The target is a Fis family transcriptional regulator from Caballeronia: MPRHDADTVILQCRLALEVMRQGGASRTEAQCIAHAVLLTRLLSEVGHGLLDPDIIREAEEGMLAMLDAGAQTGEWRLSEARLPGLMAIVNEHDRQLREVRLADIIACNERLERFIAATTQAPDSKAA

The starting binder is an antibody Fv: VH: EVQLVQSGAEVKKPGSSVKVSCKASGGTSRIYAISWVRQAPGQGLEWMGVILPILGKENYAQKFQGRVTITADESTSTAYMELSSLRSEDTAVYYCARESLSGEYFEYWGQGTLVTVSS VL: NFMLTQPHSVSESPGKTVTISCTRSSGSIGSSPVQWYQQRPGSAPTTVIYEYNKRPSGVPDRFSGSIDSSSNSASLTISGLKTEDEADYYCQSFDDTYNSQVFGGGTKLTVL

Modelled complex:
Amino acid sequence: MPRHDADTVILQCRLALEVMRQGGASRTEAQCIAHAVLLTRLLSEVGHGLLDPDIIREAEEGMLAMLDAGAQTGEWRLSEARLPGLMAIVNEHDRQLREVRLADIIACNERLERFIAATTQAPDSKAA
Amino acid sequence: EVQLVQSGAEVKKPGSSVKVSCKASGGTSRIYAISWVRQAPGQGLEWMGVILPILGKENYAQKFQGRVTITADESTSTAYMELSSLRSEDTAVYYCARESLSGEYFEYWGQGTLVTVSS
Amino acid sequence: NFMLTQPHSVSESPGKTVTISCTRSSGSIGSSPVQWYQQRPGSAPTTVIYEYNKRPSGVPDRFSGSIDSSSNSASLTISGLKTEDEADYYCQSFDDTYNSQVFGGGTKLTVL
Repeated sequence: MPRHDADTVILQCRLALEVMRQGGASRTEAQCIAHAVLLTRLLSEVGHGLLDPDIIREAEEGMLAMLDAGAQTGEWRLSEARLPGLMAIVNEHDRQLREVRLADIIACNERLERFIAATTQAPDSKAA
Repeated sequence: EVQLVQSGAEVKKPGSSVKVSCKASGGTSRIYAISWVRQAPGQGLEWMGVILPILGKENYAQKFQGRVTITADESTSTAYMELSSLRSEDTAVYYCARESLSGEYFEYWGQGTLVTVSS
Repeated sequence: NFMLTQPHSVSESPGKTVTISCTRSSGSIGSSPVQWYQQRPGSAPTTVIYEYNKRPSGVPDRFSGSIDSSSNSASLTISGLKTEDEADYYCQSFDDTYNSQVFGGGTKLTVL
């Protein structure tokens, strides 16, 4: 990935984490982090991961806890105990965006977009 | 190793409902999408819908919209498919399938659950 | 949804090569990756090809996949046919207009 594009994506991820730590996050910040965690996981599954699988699983648990809290209360908050795992994922994502071939990143991202789209009702699926 | 184990065969009357379970032995994460696919006797595969538990979202094929409900229970690593207003043409083997994260395909399939709808 | 059309049946002798086609009715075959599944009688499907031409671990390299944009089709090729390859084969792709999975009608492969 071009360096300036990777810098932009990672800055967005790190800012989202900080907003979630402070307790002012919206669904937008939560989705940004969830996307980064899932894409890091997909890139790792196809051979581009350097993190211990246990660290990845811990980060996913933190993400799930955050999404559950947001769905239940409207507060998209991340506990201090969950932050180190998610920071490790964002750091791994940073490395992947810079070191993995752009074609492989694009392929995984297109896969993720279809994965998400499969759970979204199409605009014209309703009767007219 | 993940195995998808489905509930047993069922015989149902027209107009009733059926609920089929799909448990991941060895557990599964909420990041995995679970689809339901059916196959009428002597016929092809037909996708019914999907759940992605991490997003709390479901989507259904248009043909089944309004009759199918797909749910998940994360505490038991179990997905459910409920089909209502059953008809004889709903007689089929119902499969659950989990998408791979390493590539775009259904990596694990349950053994199938035969649902027979007859009067 | 678009349709994926497969021949109803194909047959060939052991040791020979067979090709099963999967033709997309609308939109480009290249718009969404194509998968191929094998189903033996009484069993659940298993994946033999994903993303047009990739093999899951454990699938022999005599299974291969390709696409042809001019005929708007994907193909599964099985070389060195064995009697154990006798099965039903389904192609599958994602329809991004209706956010749904589409299966082909299936092809019965007979190995004579």

The site spans helices carrying the target's hydrophobic Leu38, Leu42, Leu64 and Phe115 and its charged Arg41, Arg111 and Arg114, then runs through Ala117, Ala118 and Thr119 into a loop. Binder residues are marked VH or VL and numbered sequentially along each chain; unmarked residues are the target's. Nothing here has been assayed: all structures and effects on binding are a model's predictions. Each candidate is compared with the baseline, the best design so far.

Q: What do VH Asn59Asp, VH Ser100Arg and VL Ser32Arg do together?

A: Predicted affinity decreases. In the baseline, VH Asn59 hydrogen-bonds to the Ala118 backbone, the VH Ser100 backbone bonds to Arg111, and VL Ser32 has no steady contact. The candidate cannot be placed reliably, but losing an amide donor or adding positive charge near Arg111 could be costly.

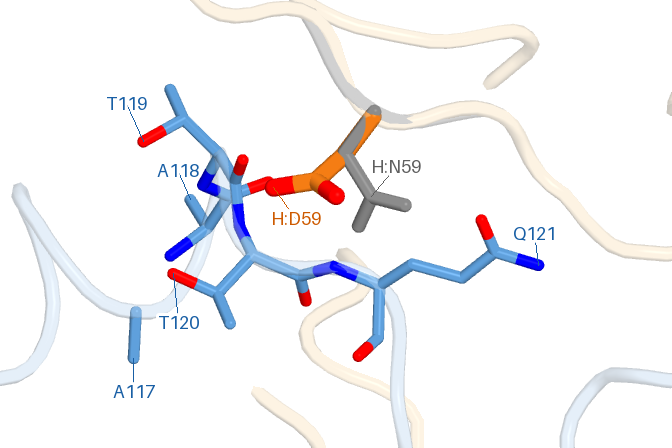
VH Asn59Asp overlaid on the baseline pose near Ala118 and Gln121, with the old side chain gray, the new one orange and target residues blue. Here and below, any dashes link polar atoms that lie close in one sampled model; a bond that most other predictions lack is treated as absent in the text.

Q: How about VH Ser29Asp, VH Ser102Asn and VL Asn99Trp?

A: The set is predicted to be harmful, and its binding position is uncertain. VH Ser29 only grazes Glu60 and VH Ser102 rests against Glu45, while VL Asn99 hydrogen-bonds to the backbone of Ala117 and Thr120. A bulky indole probably cannot reproduce that small amide's bonds.

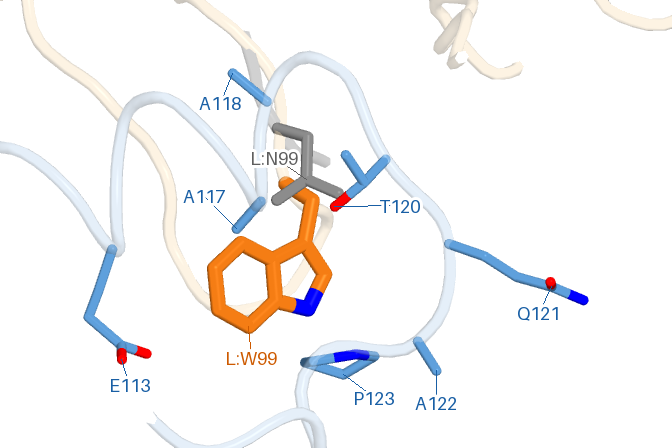
VL Asn99Trp beside Ala117, Thr120 and Ala122.

Q: What happens with VH Val50Met and VL Tyr98His?

A: Predicted affinity falls. VH Val50 sits against Ala118 and Thr119, whereas VL Tyr98 just brushes Ala122 and Asp124. The longer methionine may crowd the helix, though there is no dependable structure to confirm it.

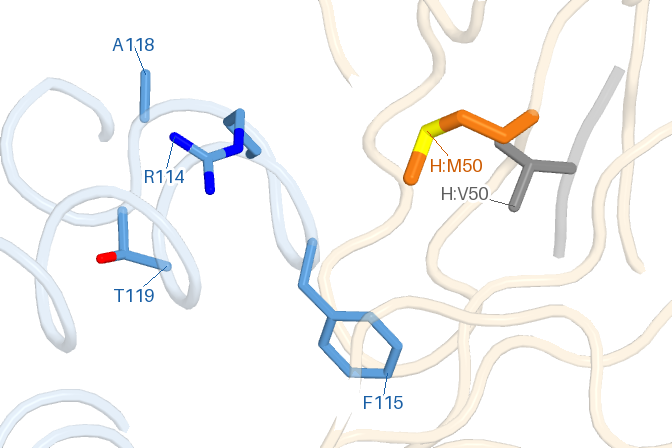
VH Val50Met beside Phe115, Ala118 and Thr119.

Q: And VH Ser100Asp with VH Ser102Tyr, both in CDR-H3?

A: The pair is predicted to be harmless, with no clear gain, so the baseline stays. VH Asp100 replaces a backbone hydrogen bond to Arg111 with a salt bridge. VH Tyr102 leaves Glu45, bonds to the Leu38 backbone and nestles among Leu38, Leu42, Arg111, Leu112 and Phe115. Among other shifts, VH Glu99 loses its bridge to Arg111 and VH Ala33 loses Phe115, so gains and losses may cancel.

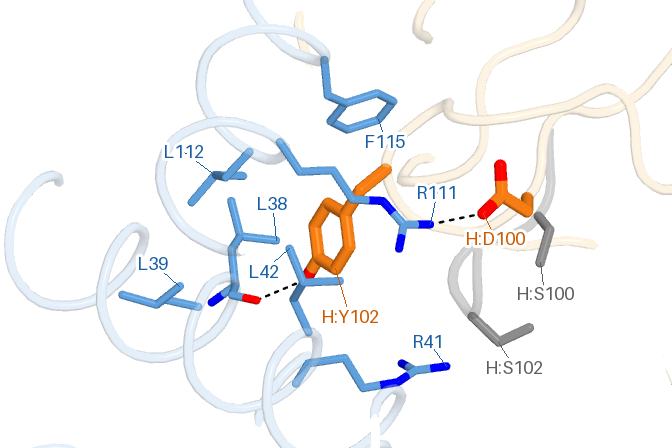
VH Ser102Tyr and VH Ser100Asp near Leu38, Arg111 and Phe115, with the old binder overlaid on the new pose.

Q: What follows from VH Ile54Asn and VH Glu104Arg?

A: Predicted affinity decreases, and no clear binding arrangement emerges. VH Ile54 normally lies against Met63, Leu64 and Leu67, a greasy patch ill suited to asparagine. VH Glu104 forms a salt bridge with Arg114, which would likely repel an arginine. Either mutation could be responsible.

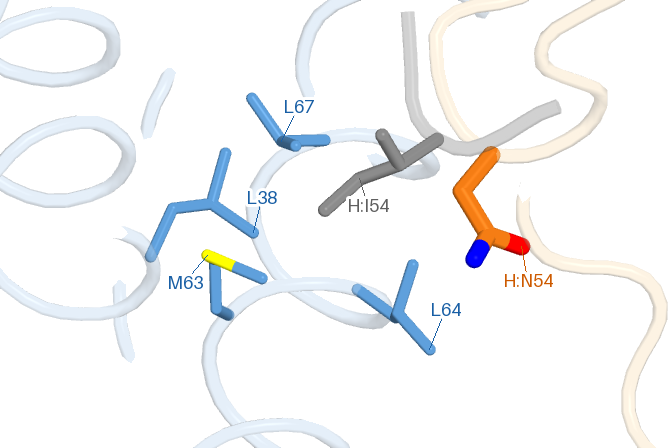
VH Ile54Asn overlaid on the baseline pose near Met63, Leu64 and Leu67.

Q: How do VH Leu101Gly, VL Tyr98Gln and VL Asn99Leu fare?

A: Together they are predicted to be harmful. Glycine removes the side chain that meets Arg41, Leu42 and Phe115, and leucine lacks the amide that bonds to Ala117 and Thr120. These seem likelier causes than the lightly engaged VL Tyr98, although the new contacts are unresolved.

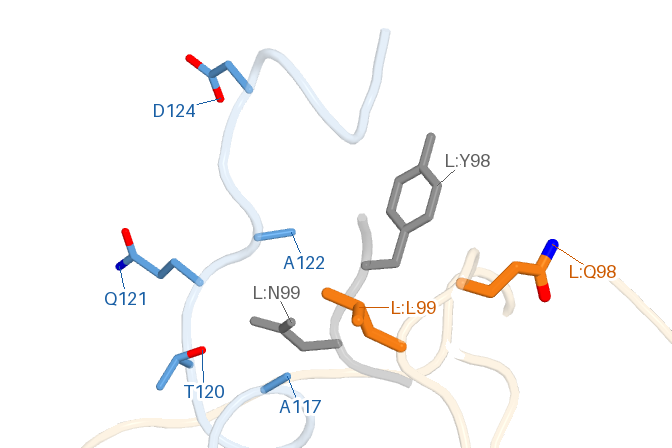
VL Asn99Leu and VL Tyr98Gln near Ala117, Thr120 and Asp124.

Q: What about VH Ser102Ala with VL Tyr98Phe?

A: Predicted affinity drops. Each mutation removes a hydroxyl, one beside Glu45 and the other near Ala122 and Asp124. With only modest old contacts and no trustworthy new pose, the result is unexplained.

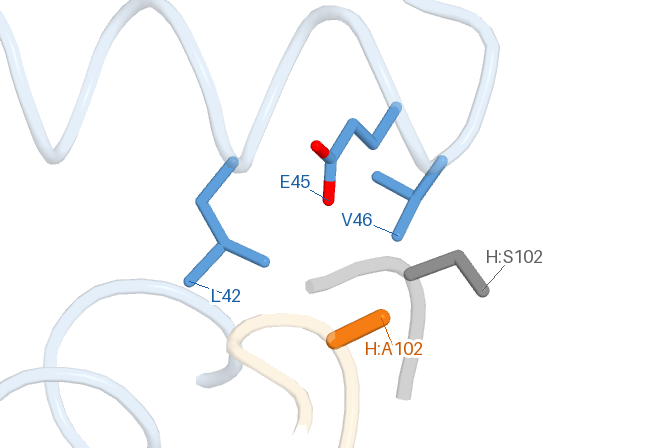
VH Ser102Ala beside Leu42, Glu45 and Val46.

Q: What do VH Ile31Met and VH Lys57Leu do?

A: Predicted affinity increases, and this candidate becomes the baseline. In CDR-H1, VH Met31 keeps Leu38 and trades Arg41 for Leu64, while VH position 57 only skims Thr119 before and after. VH Ser29 gains a hydrogen bond to Arg41, and VH Leu101 shifts from Arg41 to Leu38 and adds a backbone bond to Arg111, though VH Leu55 loses Ile116. Flexible methionine may fit better between the target's leucines, but neither mutation is tested alone.

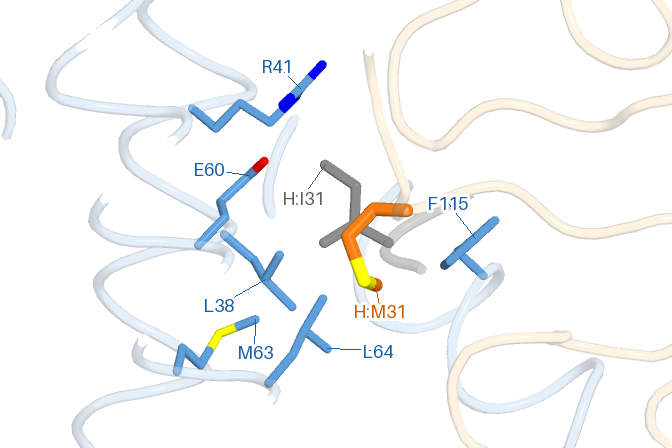
VH Ile31Met among Leu38, Arg41 and Leu64.

Q: How does VH Ser29Val with VL Asn99Phe compare?

A: Predicted affinity decreases sharply, leaving the pose in doubt. Neither new side chain can hydrogen-bond, so the serine's link to Arg41 and the asparagine's links to the Ala117 and Thr120 backbone are presumably lost.

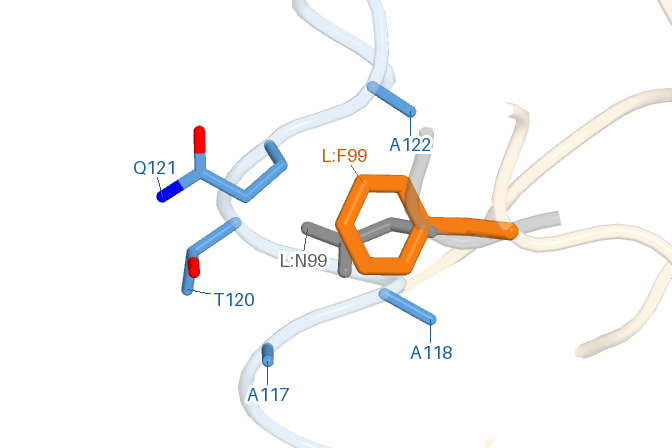
VL Asn99Phe beside Ala117, Thr120 and Ala122.

Q: What about VH Ser100Thr and VH Tyr105Phe?

A: Predicted affinity is about unchanged, and neither is kept. VH position 100 gives up its backbone bond to Arg111 and merely brushes Phe115, while VH position 105 stops leaning on Arg111. These particular contacts appear dispensable.

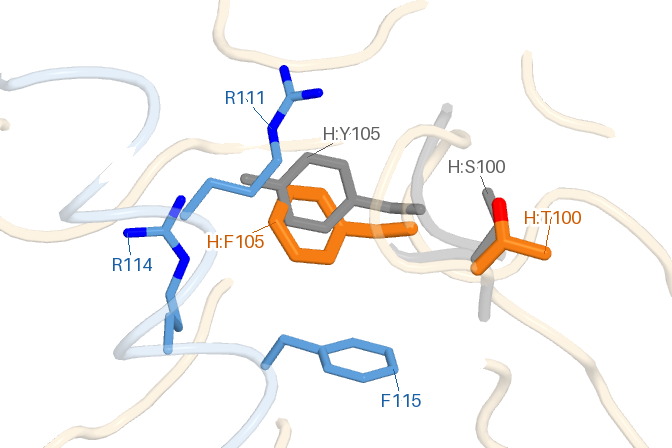
VH Ser100Thr and VH Tyr105Phe near Arg111, Arg114 and Phe115.

Q: What comes of VH Glu58Ala, VH Ser100Ile and VH Leu101Met?

A: The combination is predicted to be harmful. VH position 58 stays marginal at Thr119, and methionine keeps leucine's contacts with Leu38, Leu42, Leu112 and Phe115. VH positions 100 and 101 lose their backbone bonds to Arg111, yet salt bridges form from VH Glu104 to Arg114 and from VL Glu51 to Arg111. This mixed exchange offers no clear cause.

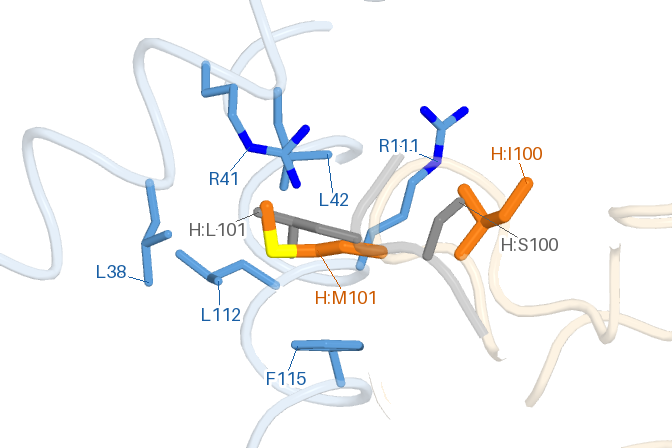
VH Leu101Met and VH Ser100Ile near Leu42, Arg111 and Phe115.

Q: And VH Ser29Asn with VH Leu101Asp?

A: There is a large decrease in predicted affinity. No convincing complex results, but aspartate would put a charge among Leu38, Leu42, Leu112 and Phe115, where shedding its water is probably expensive. The asparagine may also disturb the bond from VH position 29 to Arg41.

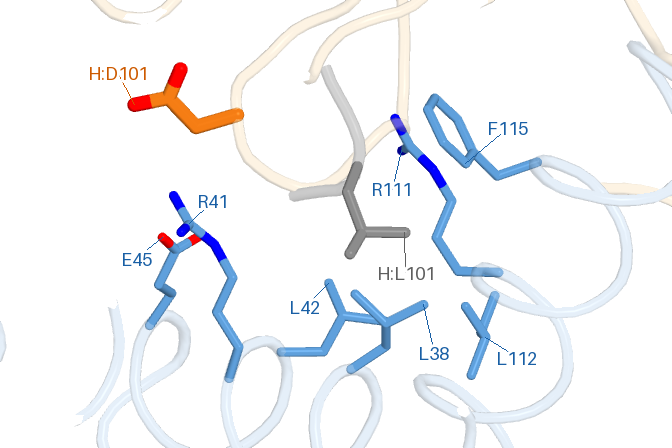
VH Leu101Asp overlaid on the baseline pose among Leu38, Leu42, Leu112 and Phe115.

Q: How do VH Asn59Leu and VL Asn99Met fare?

A: They are predicted to be very harmful as a pair. Both asparagines bond to the target's backbone, at Ala118 for VH and at Ala117 and Thr120 for VL. The new geometry is uncertain, but hydrophobic replacements would likely leave those backbone groups without partners.

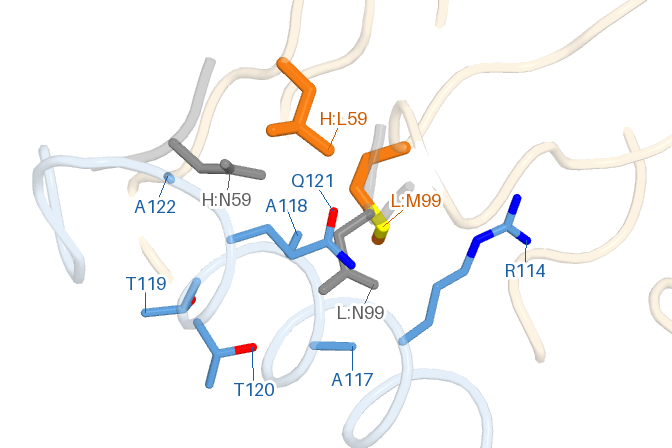
VL Asn99Met and VH Asn59Leu around Ala117, Ala118 and Thr120.

Q: What happens with VH Met31Val and VL Tyr98Gly?

A: Predicted affinity falls steeply. Valine may be too short to span Leu38 and Leu64 as methionine does, and glycine removes a ring that rests on Ser125 in this baseline, perhaps loosening CDR-L3 too. Without a settled pose, both ideas are tentative.

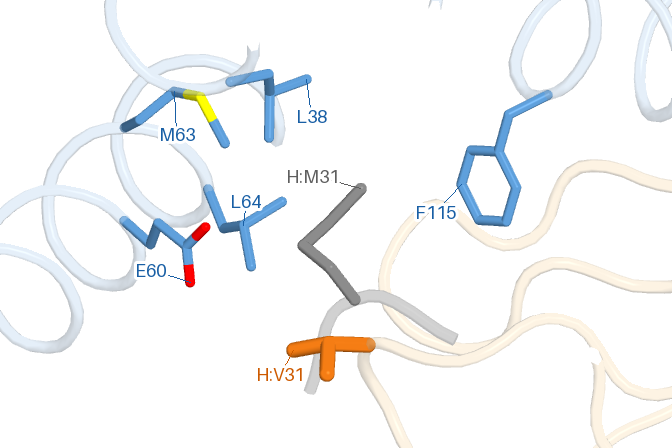
VH Met31Val overlaid on the baseline pose near Leu38 and Leu64.

Q: What about VH Ile54Val and VH Glu58Thr, both in CDR-H2?

A: The pair is predicted to be helpful and enters the baseline. Valine keeps the hydrophobic contact with Leu64, and threonine lightly touches Gln121 as well as Thr119. VH Asn59 and the VH Tyr60 backbone gain hydrogen bonds to Gln121, and VH Leu101 regains Arg41. This may outweigh CDR-H3 losing its Glu45 contact and backbone bonds to Arg111.

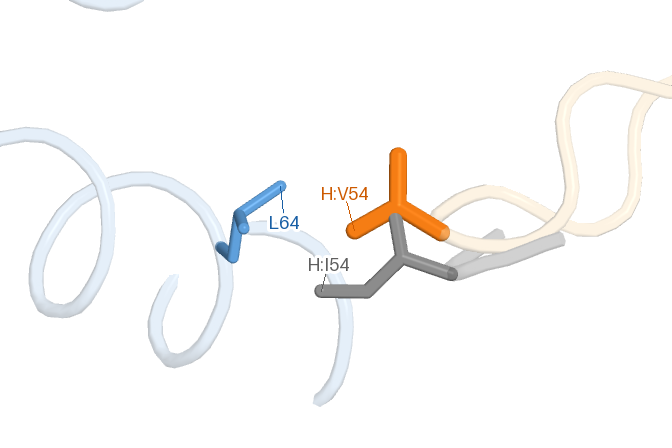
VH Ile54Val beside Leu64.

Q: What do VH Tyr32Arg, VH Leu52Val and VH Asn59Arg do?

A: Predicted affinity decreases greatly, with no reliable placement. VH Tyr32 hardly reaches Phe115, but VH Leu52 presses on Phe115 and Thr119, and VH Asn59 bonds to Ala118 and Gln121. Shortening the leucine and replacing the amide could disrupt both spots, and extra arginines may suit this arginine-rich site poorly.

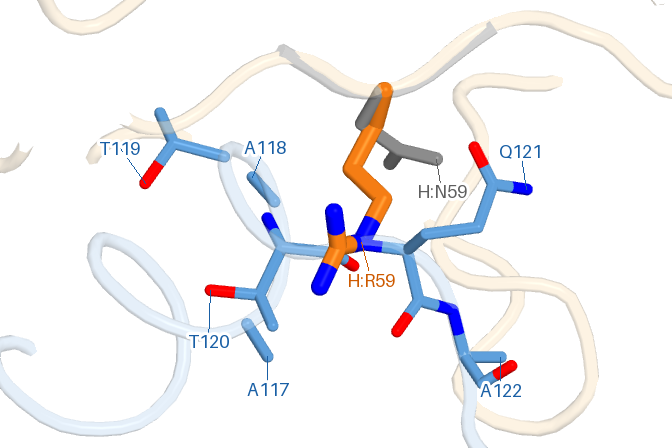
VH Asn59Arg overlaid on the baseline pose near Ala118 and Gln121.

Q: How about VH Tyr32Ala, VH Leu57His and VL Glu51Thr?

A: Predicted affinity increases, and all three are kept. VH positions 32 and 57 still only graze Phe115 and Thr119, respectively. VL position 51 loses its salt bridge to Arg111 and VH Glu104 no longer rests on Arg114. However, the positive VL Lys54 is no longer close to Arg111, and VH Ser102 gains a hydrogen bond to Arg41, so the benefit may be indirect.

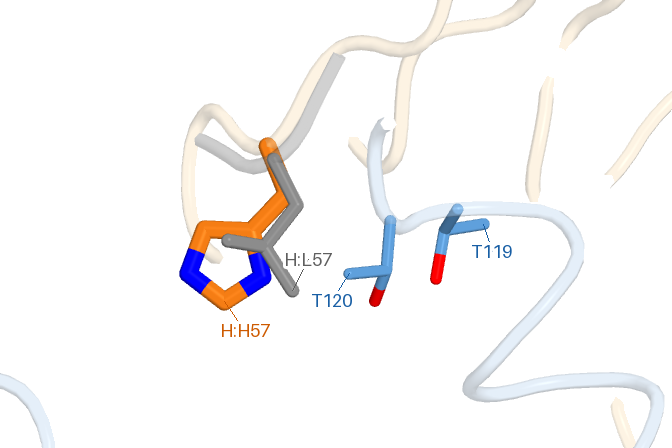
VH Leu57His beside Thr119 and Thr120.

That candidate is the best overall, with predicted affinity far above the start. It differs by VH Ile31Met, VH Tyr32Ala, VH Ile54Val, VH Lys57His, VH Glu58Thr and VL Glu51Thr.

Its sequence is: VH: EVQLVQSGAEVKKPGSSVKVSCKASGGTSRMAAISWVRQAPGQGLEWMGVILPVLGHTNYAQKFQGRVTITADESTSTAYMELSSLRSEDTAVYYCARESLSGEYFEYWGQGTLVTVSS VL: NFMLTQPHSVSESPGKTVTISCTRSSGSIGSSPVQWYQQRPGSAPTTVIYTYNKRPSGVPDRFSGSIDSSSNSASLTISGLKTEDEADYYCQSFDDTYNSQVFGGGTKLTVL

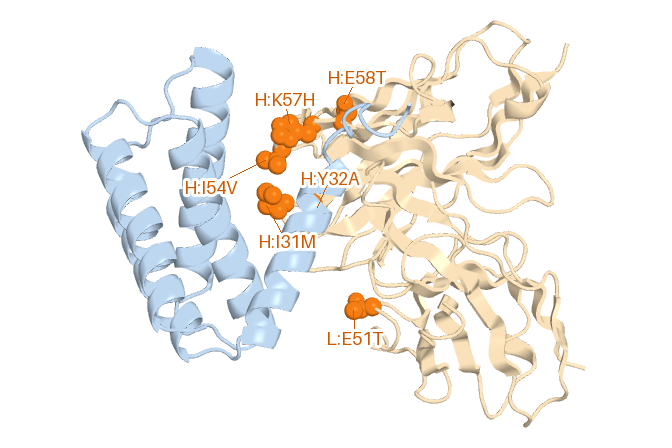
The final complex, with the target pale blue, the binder pale orange and side chains that differ from the start as orange spheres.

Because the mutations come in groups, preferences at single positions are inferences. The predictions favor hydrophobic side chains against the helices: VH Leu101 in the patch around Leu42 and Phe115, VH Met31 on Leu38, VH Val54 on Leu64, and VH Val50 and VH Leu52 by Thr119. Where helix turns to loop, they favor small amides, VH Asn59 and VL Asn99, that bond to the target's backbone. Polar partners meet the charged residues, with VH Ser29 and VH Ser102 at Arg41, VH Glu104 at Arg111 and VH Arg30 at Glu61.

The predictions argue against replacing either asparagine, putting glycine or a charge at VH position 101, making VH position 54 polar, or adding positive charge near Arg111 and Arg114. There appears to be more room to vary the lightly engaged VH positions 32, 57 and 58, provided the hydrophobic contacts and the asparagines' bonds stay in place.